# Shaping a minibinder for a nuclear transport factor 2 family protein

The target is a nuclear transport factor 2 family protein from Actinomycetota, possibly a single domain of it.

Target sequence: MPEPHPFRRAAESKDLELLRETLREDVVLHSPILFRGFEDRDVVAAVLTHVIAVFEDFRYLDEVVDGSTVVLRFKAMVGDRELEGIDLLELDADGKVAELTVFMRPLSAVNRFNERMIERFQASPPTAASPL

Starting minibinder, 67 residues: SLKALVRLRFAFFYMLAGKDKLVEKLKSPEGDKKIDFFVKLFKKNKGNPKKVQKLLMKEIKKEIKAH

Computed backbone of the complex, before any changes:
Amino acid sequence: MPEPHPFRRAAESKDLELLRETLREDVVLHSPILFRGFEDRDVVAAVLTHVIAVFEDFRYLDEVVDGSTVVLRFKAMVGDRELEGIDLLELDADGKVAELTVFMRPLSAVNRFNERMIERFQASPPTAASPL
Amino acid sequence: SLKALVRLRFAFFYMLAGKDKLVEKLKSPEGDKKIDFFVKLFKKNKGNPKKVQKLLMKEIKKEIKAH
């Protein structure tokens, strides 16, 4: 049985330092909402920290690996709305995540997720203790 | 780093508002100086970071309205 990818292990355990270490320095995150991607490891790690805080009952259900591509299917709750999504990881030669694309459904749950992310970035100073 | 987290606030709301020119301007030396200004302000106001957060959001909203 293959071991879960380190990104999956870090996200499931909410180990933010490990999660950051799975990312390449110049990683790009493509969110399900914004046209432009987030760039830079520190920025992407910060976004993912907030994402982890918004999701309730988060769990990965499937992991598919094809060479340097890893697909992780997940489910979570945002308030009373269940969402389902996919983390599409492209790895570099060192096994670091070079690109992460997130897909989610349904639209109503995605909208709720976006509302919660907006609330967090409006209210939470960058110097606050870990949002988790 | 604190600088990355401040940059994230600007980038997130500029991207959400569809302000591509502001996103690009943020990468310029002028944008970098603005980020550094708020980084210094957060460091000087460790006892009341929410006050600086409000100022940051005010600046972001002003830029979005102006462009």

The target's site has a hydrophobic center, formed by loop residues Leu34 and Phe38 and helical residues Val43, Val47, Ile118 and Phe121. Around it lie Arg36, Asp40, Asp42 and a proline-rich loop from Ser124 to Thr127.

All structures and outcomes here are computed predictions, not laboratory measurements. Each candidate adds mutations to the incumbent, the best binder so far, and is compared with it.

## Helix 1 and the hydrophobic center

Problem: Ala4, on binder helix 1, touches target Asp42. Is the Ala4Val candidate predicted to out-bind the starting design?

Solution: Yes, and it becomes the incumbent. Valine keeps Asp42 and also reaches target Val43, so in this setting its extra methyl groups probably bury more nonpolar surface.

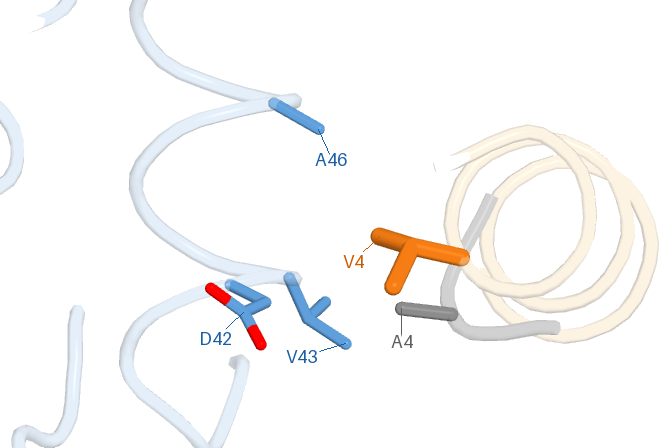
Ala4Val beside target Asp42 and Val43, with the old side chain gray, the new one orange and target residues blue. Only one of the repeated predictions is pictured each time, with dashes for its possible hydrogen bonds; the discussion ignores those that don't recur across predictions.

Problem: Met15, on helix 1, lies against target Leu34, Arg36 and Phe38. What's the binding verdict on Met15Asn?

Solution: Unfavorable, with weaker predicted binding. Asparagine keeps Leu34 and hydrogen-bonds to the Arg36 backbone but loses Phe38, while binder Asp20 now meets Arg36. A short polar group seems a poor replacement for methionine's nonpolar reach.

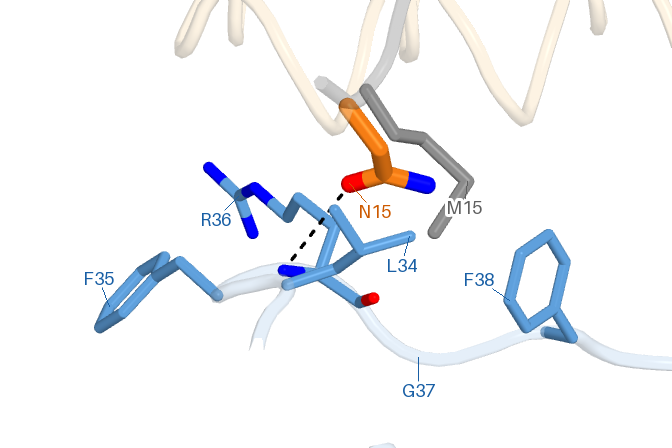
Met15Asn with target Leu34, Arg36 and Phe38.

Problem: Leu8, on helix 1, contacts target Phe38, Ala46, Val47 and Phe121, while Phe37 and Lys40 on binder helix 3 have no lasting target partner. Can I order Leu8Phe, Phe37Tyr and Lys40Asp together without worrying about losing binding?

Solution: Yes, predicted binding improves greatly, and all three carry forward. Phe8 sits among target Phe38, Val43, Val47 and Phe121. Binder Val4 shifts from Asp42 and Val43 to target Asp40, Leu5 picks up Asp42, and Phe12 loses target Met117. An aromatic ring filling the hydrophobic center is a plausible cause, though no mutation is tested alone.

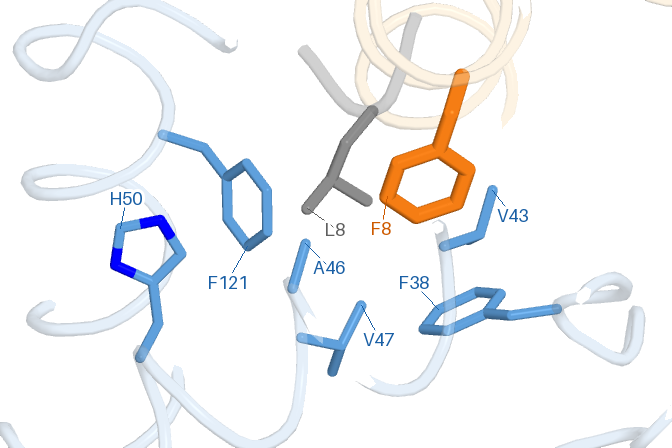
Leu8Phe among target Phe38, Val43, Val47 and Phe121.

## The rim and the proline-rich loop

Problem: Leu5, on helix 1, touches target Asp42, while Lys50 and Met57 on helix 4 touch target Pro125 and Gln122, respectively. Is the combined effect of Leu5Phe, Lys50Val and Met57Gln on affinity positive, negative or null?

Solution: Strongly negative in the prediction. The binder cannot be placed reliably, so contacts cannot explain the loss or divide it among the mutations.

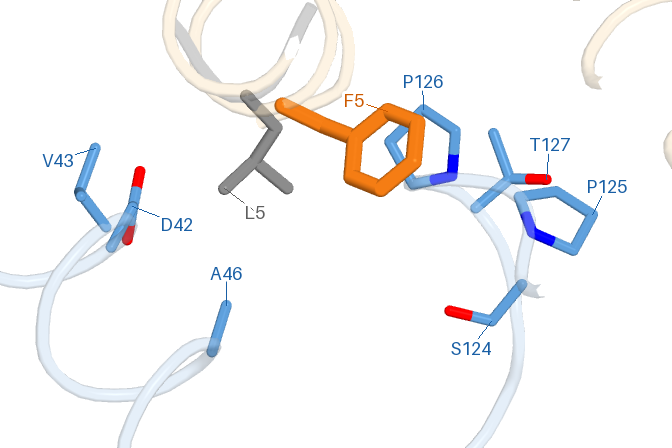
Leu5Phe, overlaid on the earlier design's pose, near target Asp42, Val43 and Pro126.

Problem: Phe13 on helix 1 meets target Phe121 and Gln122, Phe42 on helix 3 meets target Pro126 and Thr127, and binder Lys50 meets Pro125. Can a candidate with Phe13Leu, Phe42Gln and Lys50Ile out-bind the incumbent?

Solution: No, it is predicted to fall far short, and no trustworthy complex emerges. Removing two aromatic rings may strip support from this edge of the site, but the individual effects are unknown.

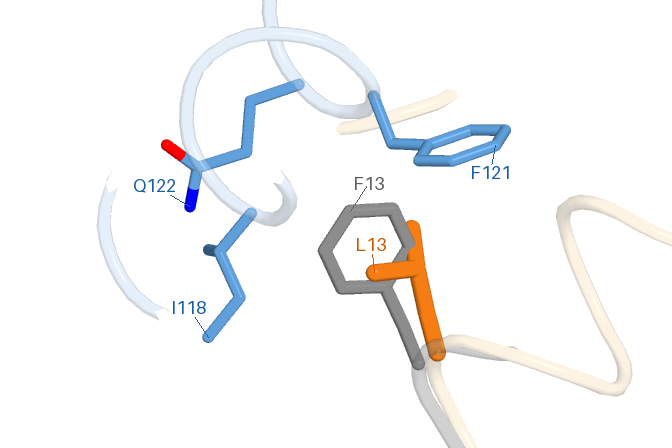
Phe13Leu, overlaid on the earlier design's pose, with target Ile118, Phe121 and Gln122.

Problem: Binder Val4 touches target Asp40. On helix 2, Val23 rests against target Arg36 and Glu24 forms a salt bridge with it. What's the binding verdict on Val4Ile, Val23Ile and Glu24Lys?

Solution: Indifferent, with no real predicted change, so the incumbent stays. Both isoleucines keep the valines' partners, while Lys24 makes no lasting contact. The salt bridge may be dispensable, unless the larger side chains offset its loss.

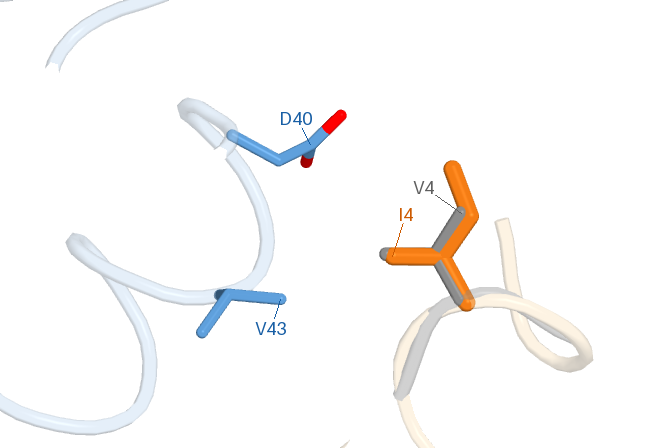
Val4Ile beside target Asp40 and Val43.

Problem: Binder Val4, Leu5 and Lys50 touch target Asp40, Asp42 and Pro125, respectively. Can I order Val4Asp, Leu5Thr and Lys50Tyr without risking binding?

Solution: No, binding is expected to drop sharply. Asp4 only grazes target Leu132, Thr5 contacts Pro126 and hydrogen-bonds to the Leu132 backbone, and Tyr50 keeps Pro125. Binder Phe12 loses target Phe38. The target's acidic rim may repel the new aspartate, although that mutation is not isolated.

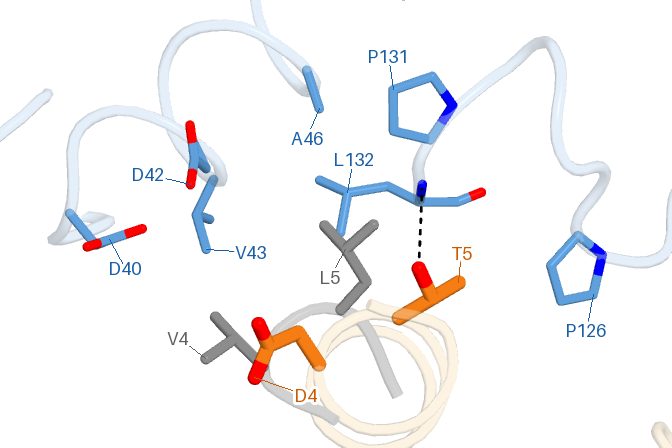
Leu5Thr and Val4Asp with target Asp40, Asp42, Pro126 and Leu132.

Problem: Binder Phe8 occupies the hydrophobic center, and Met15 covers target Leu34, Arg36 and Phe38. Between them on helix 1, Arg9 touches target Pro126 and hydrogen-bonds to the backbone of Phe121 and Ser124. Is the effect of Phe8Met, Arg9Ile and Met15Tyr on affinity positive, negative or null?

Solution: Negative, by a large predicted margin, with no dependable placement to inspect. Isoleucine cannot make arginine's side-chain hydrogen bonds and methionine lacks the ring, but any of the three mutations could contribute.

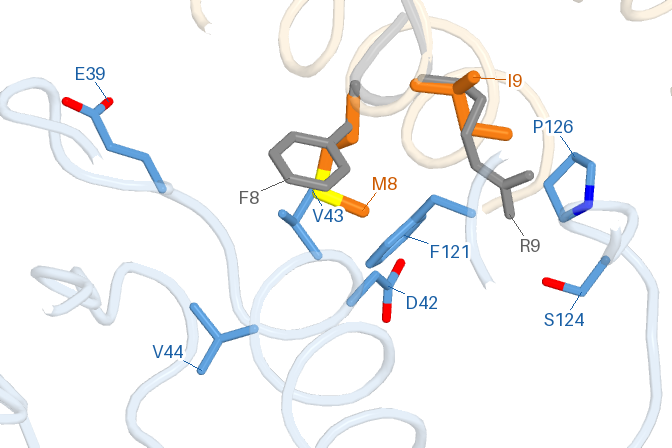
Phe8Met and Arg9Ile, overlaid on the earlier design's pose, near target Val43, Phe121 and Ser124.

Problem: Pro49, on helix 4, rests on target Pro125. Can the Pro49Trp candidate out-bind the incumbent?

Solution: No, its predicted binding falls short. Tryptophan spreads across target Ala123, Ser124 and Pro125, but binder Lys50 loses Pro125, and binder Leu2 and Phe42 lose target Thr127. The bulky ring appears to rearrange the fit of this loop, and new contacts from helix 1 do not compensate.

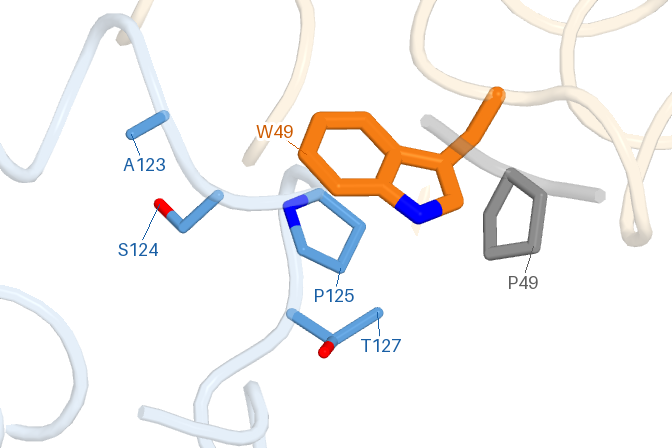
Pro49Trp with target Ala123, Ser124, Pro125 and Thr127.

## The surface from target Leu34 to Phe121

Problem: Binder Met15 lies across target Leu34, Arg36 and Phe38. What's the binding verdict on Met15Arg?

Solution: Unfavorable, as modelled binding weakens. Arginine hydrogen-bonds to the backbone of target Gly37 but gives up Leu34 and Phe38 and brings a positive charge close to Arg36. Binder Val23 and Glu24 also lose Arg36. As with asparagine, lost hydrophobic contact probably matters, here compounded by repulsion.

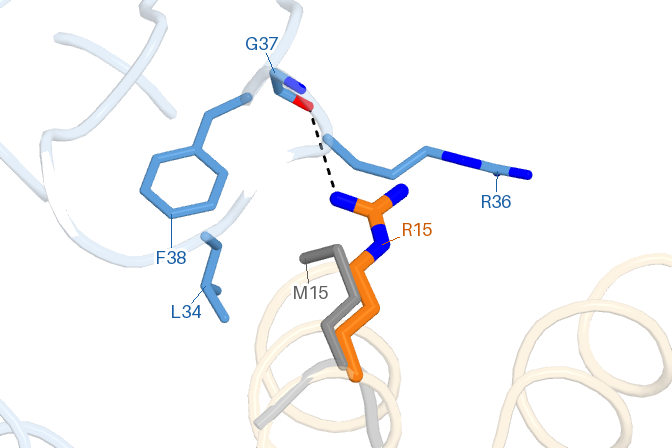
Met15Arg with target Leu34, Arg36, Gly37 and Phe38.

Problem: On helix 1, Phe13 touches target Phe121 and Gln122, and Leu16 touches target Leu34 and Ile118. Binder Pro49 meets Pro125. Can I order Phe13His, Leu16Tyr and Pro49Met without worrying about losing binding?

Solution: No, predicted binding drops. His13 adds a hydrogen bond to the Phe121 backbone, Tyr16 adds target Ile33 and Asn114, and Met49 adds target Thr127. Meanwhile binder Phe12 trades Leu34 for Ile118, and Phe42 loses Thr127. With so much gained, the contacts do not readily explain the decline.

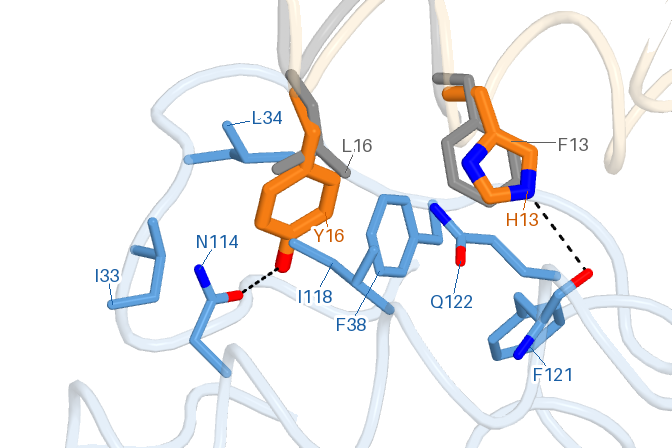
Leu16Tyr and Phe13His with target Ile33, Leu34, Asn114, Ile118 and Phe121.

Problem: Phe12, on helix 1, nestles against target Leu34, Phe38 and Phe121. Is the effect of Phe12Tyr on affinity positive, negative or null?

Solution: Positive in the prediction, making this candidate the incumbent. Tyrosine preserves the six-membered ring that suits these nonpolar neighbors and adds a hydroxyl. Its partners are unchanged, so the contacts leave the gain unexplained.

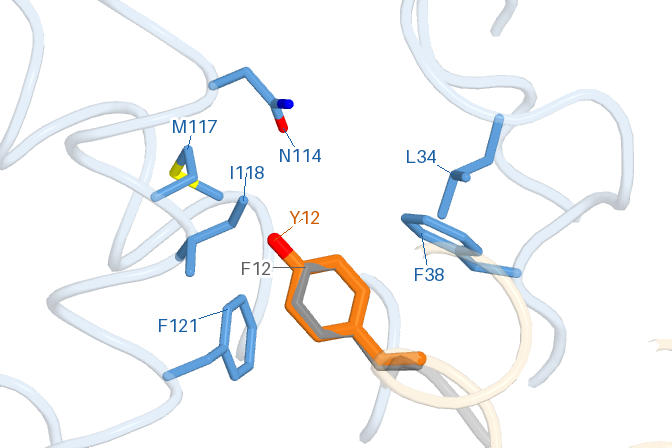
Phe12Tyr among target Leu34, Phe38, Asn114 and Phe121.

Problem: Binder Tyr12 now contacts target Leu34, Phe38 and Phe121. Can the Tyr12His candidate out-bind the incumbent?

Solution: No, it falls far short in predicted binding, and its position on the target is uncertain. Histidine's smaller, more polar ring probably covers this hydrophobic patch less well than phenylalanine or tyrosine does.

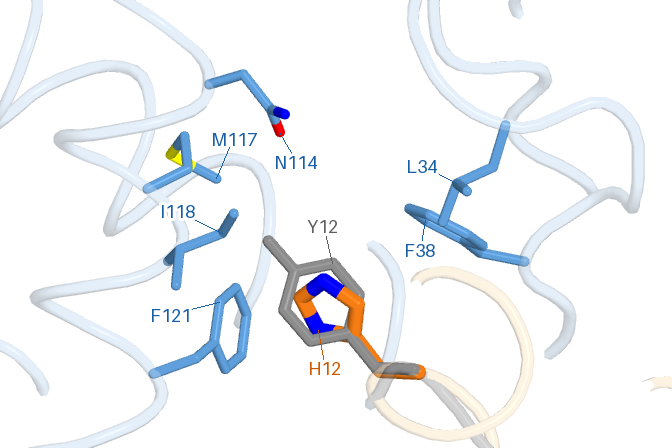
Tyr12His, overlaid on the earlier design's pose, with target Leu34, Phe38 and Phe121.

## The start of helix 1 and the acidic rim

Problem: Binder Leu5 now sits between target Asp42, Val43 and Pro126. What's the binding verdict on Leu5Phe alone?

Solution: Unfavorable, with much weaker computed binding. Phenylalanine exchanges Val43 for target Pro131. Binder Ser1 loses its hydrogen bond to Asp42, Val4 leaves target Asp40, and Arg9 loses its bond to the target's Phe121 backbone. The ring seems to fit leucine's space poorly, which may also have hurt the earlier candidate containing it.

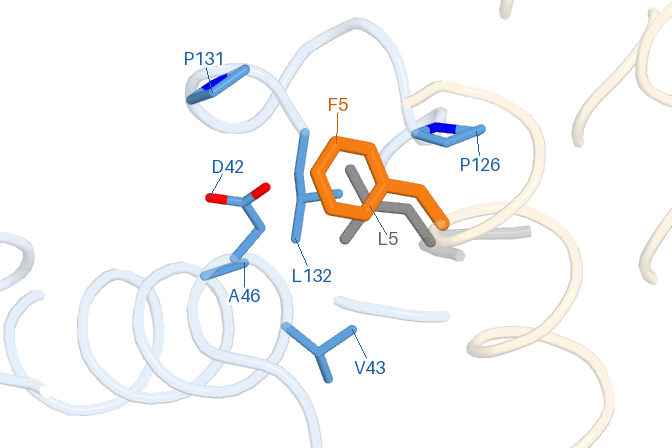
Leu5Phe with target Asp42, Val43, Pro126 and Pro131.

Problem: Binder Leu5 touches target Asp42, Val43 and Pro126, Arg9 hydrogen-bonds to target Phe121 and Ser124, and Tyr12 covers target Leu34, Phe38 and Phe121. Can I order Leu5Ser, Arg9Glu and Tyr12His without risking binding?

Solution: No, a steep drop is predicted, and no reliable complex is found. Tyr12His is very damaging by itself, so this result says little about the other two mutations.

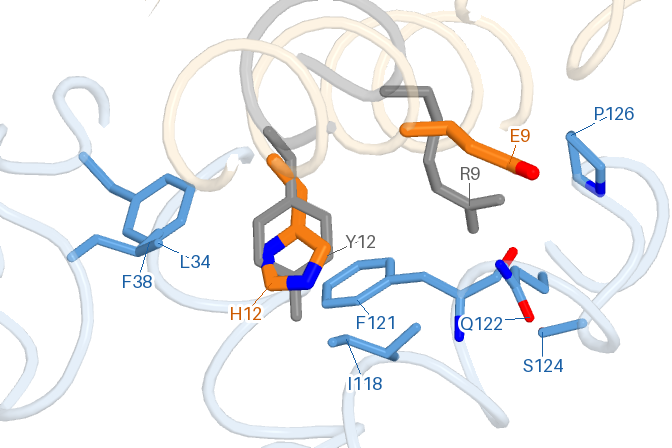
Tyr12His and Arg9Glu with target Leu34, Phe38, Phe121 and Ser124.

Problem: Binder Val4 rests against target Asp40. Is the effect of Val4Ala on affinity positive, negative or null?

Solution: Essentially null in the prediction, so the incumbent keeps valine. Alanine only brushes target Asp40 and Val43. Valine's early advantage may have depended on its Val43 contact, which disappears once Leu8Phe and its companions enter.

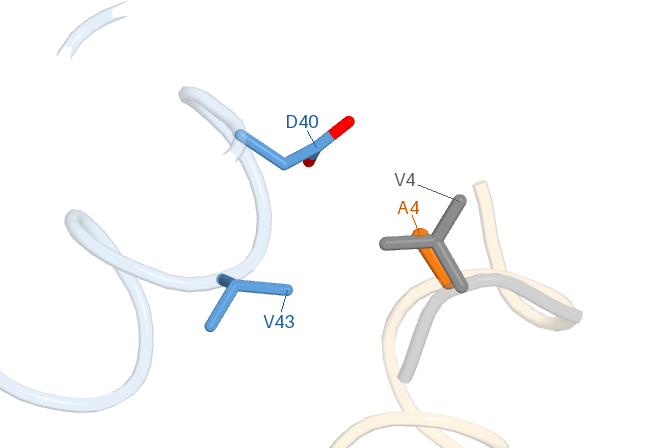
Val4Ala beside target Asp40 and Val43.

Problem: Ser1, just before helix 1, makes a backbone hydrogen bond to target Asp42. Binder Leu5 touches target Asp42, Val43 and Pro126, and binder Phe42 touches Pro126 and Thr127. Can a candidate with Ser1Thr, Leu5Glu and Phe42Met out-bind the incumbent?

Solution: No, it is predicted to fall far short. Thr1 bonds backbone to backbone with target Leu132, Glu5 leaves Asp42 and Val43 and hydrogen-bonds to target His50, and Met42 keeps only Pro126. Binder Phe8 loses Val43, and Tyr12 loses target Phe38. A negative charge near the acidic rim may displace helix 1, though the mutations are not separated.

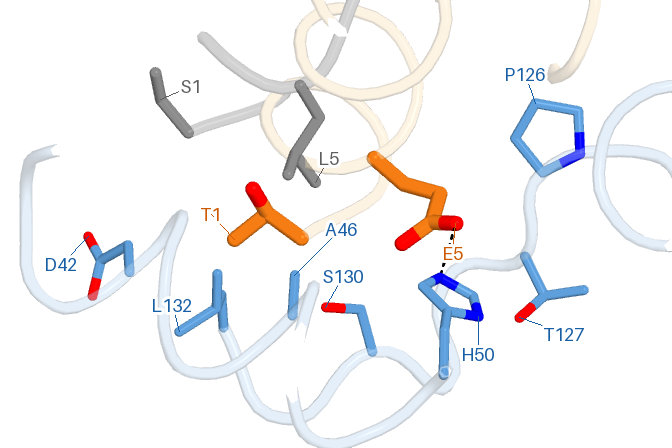
Leu5Glu and Ser1Thr with target Asp42, His50, Pro126 and Leu132.

## The interface as a whole

The best design carries Ala4Val, Leu8Phe, Phe12Tyr, Phe37Tyr and Lys40Asp. It is predicted to bind far better than the start, and its interface is modelled with confidence.

Final sequence: SLKVLVRFRFAYFYMLAGKDKLVEKLKSPEGDKKIDYFVDLFKKNKGNPKKVQKLLMKEIKKEIKAH

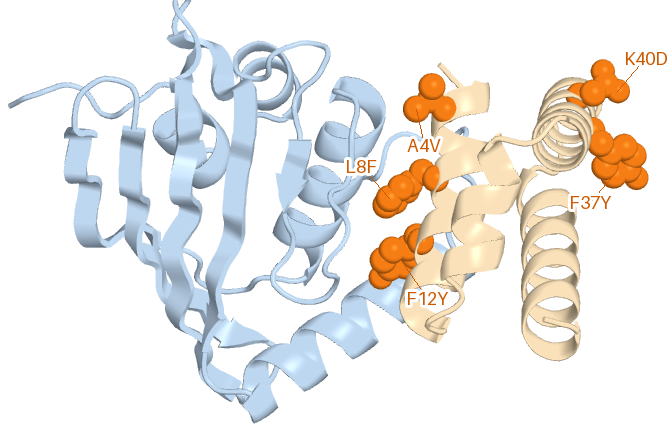
The final complex, with the target pale blue, the binder pale orange and side chains that differ from the start as orange spheres.

The predictions favor a binder that lays helix 1 across the hydrophobic center. Position 12 wants a large aromatic ring against target Leu34, Phe38 and Phe121, with tyrosine ahead of phenylalanine and histidine far behind. Phenylalanine appears to suit position 8, although it arrives with two other mutations. Leucine is preferred to phenylalanine at position 5, and nonpolar methionine to asparagine or arginine at 15. Position 4 accepts alanine or valine in the final setting.

Toward the target's proline-rich loop, the favored design keeps backbone-directed hydrogen bonds from binder Arg9 and Gln53, aromatic rings at 13 and 42, and a compact proline at 49. Of these, only the proline is tested alone.

The predictions argue against bulky rings at binder positions 5 and 49, positive charge at 15 beside target Arg36 and, less certainly, acidic side chains facing target Asp40 and Asp42. They favor keeping the hydrophobic center well covered over collecting extra contacts around its edge.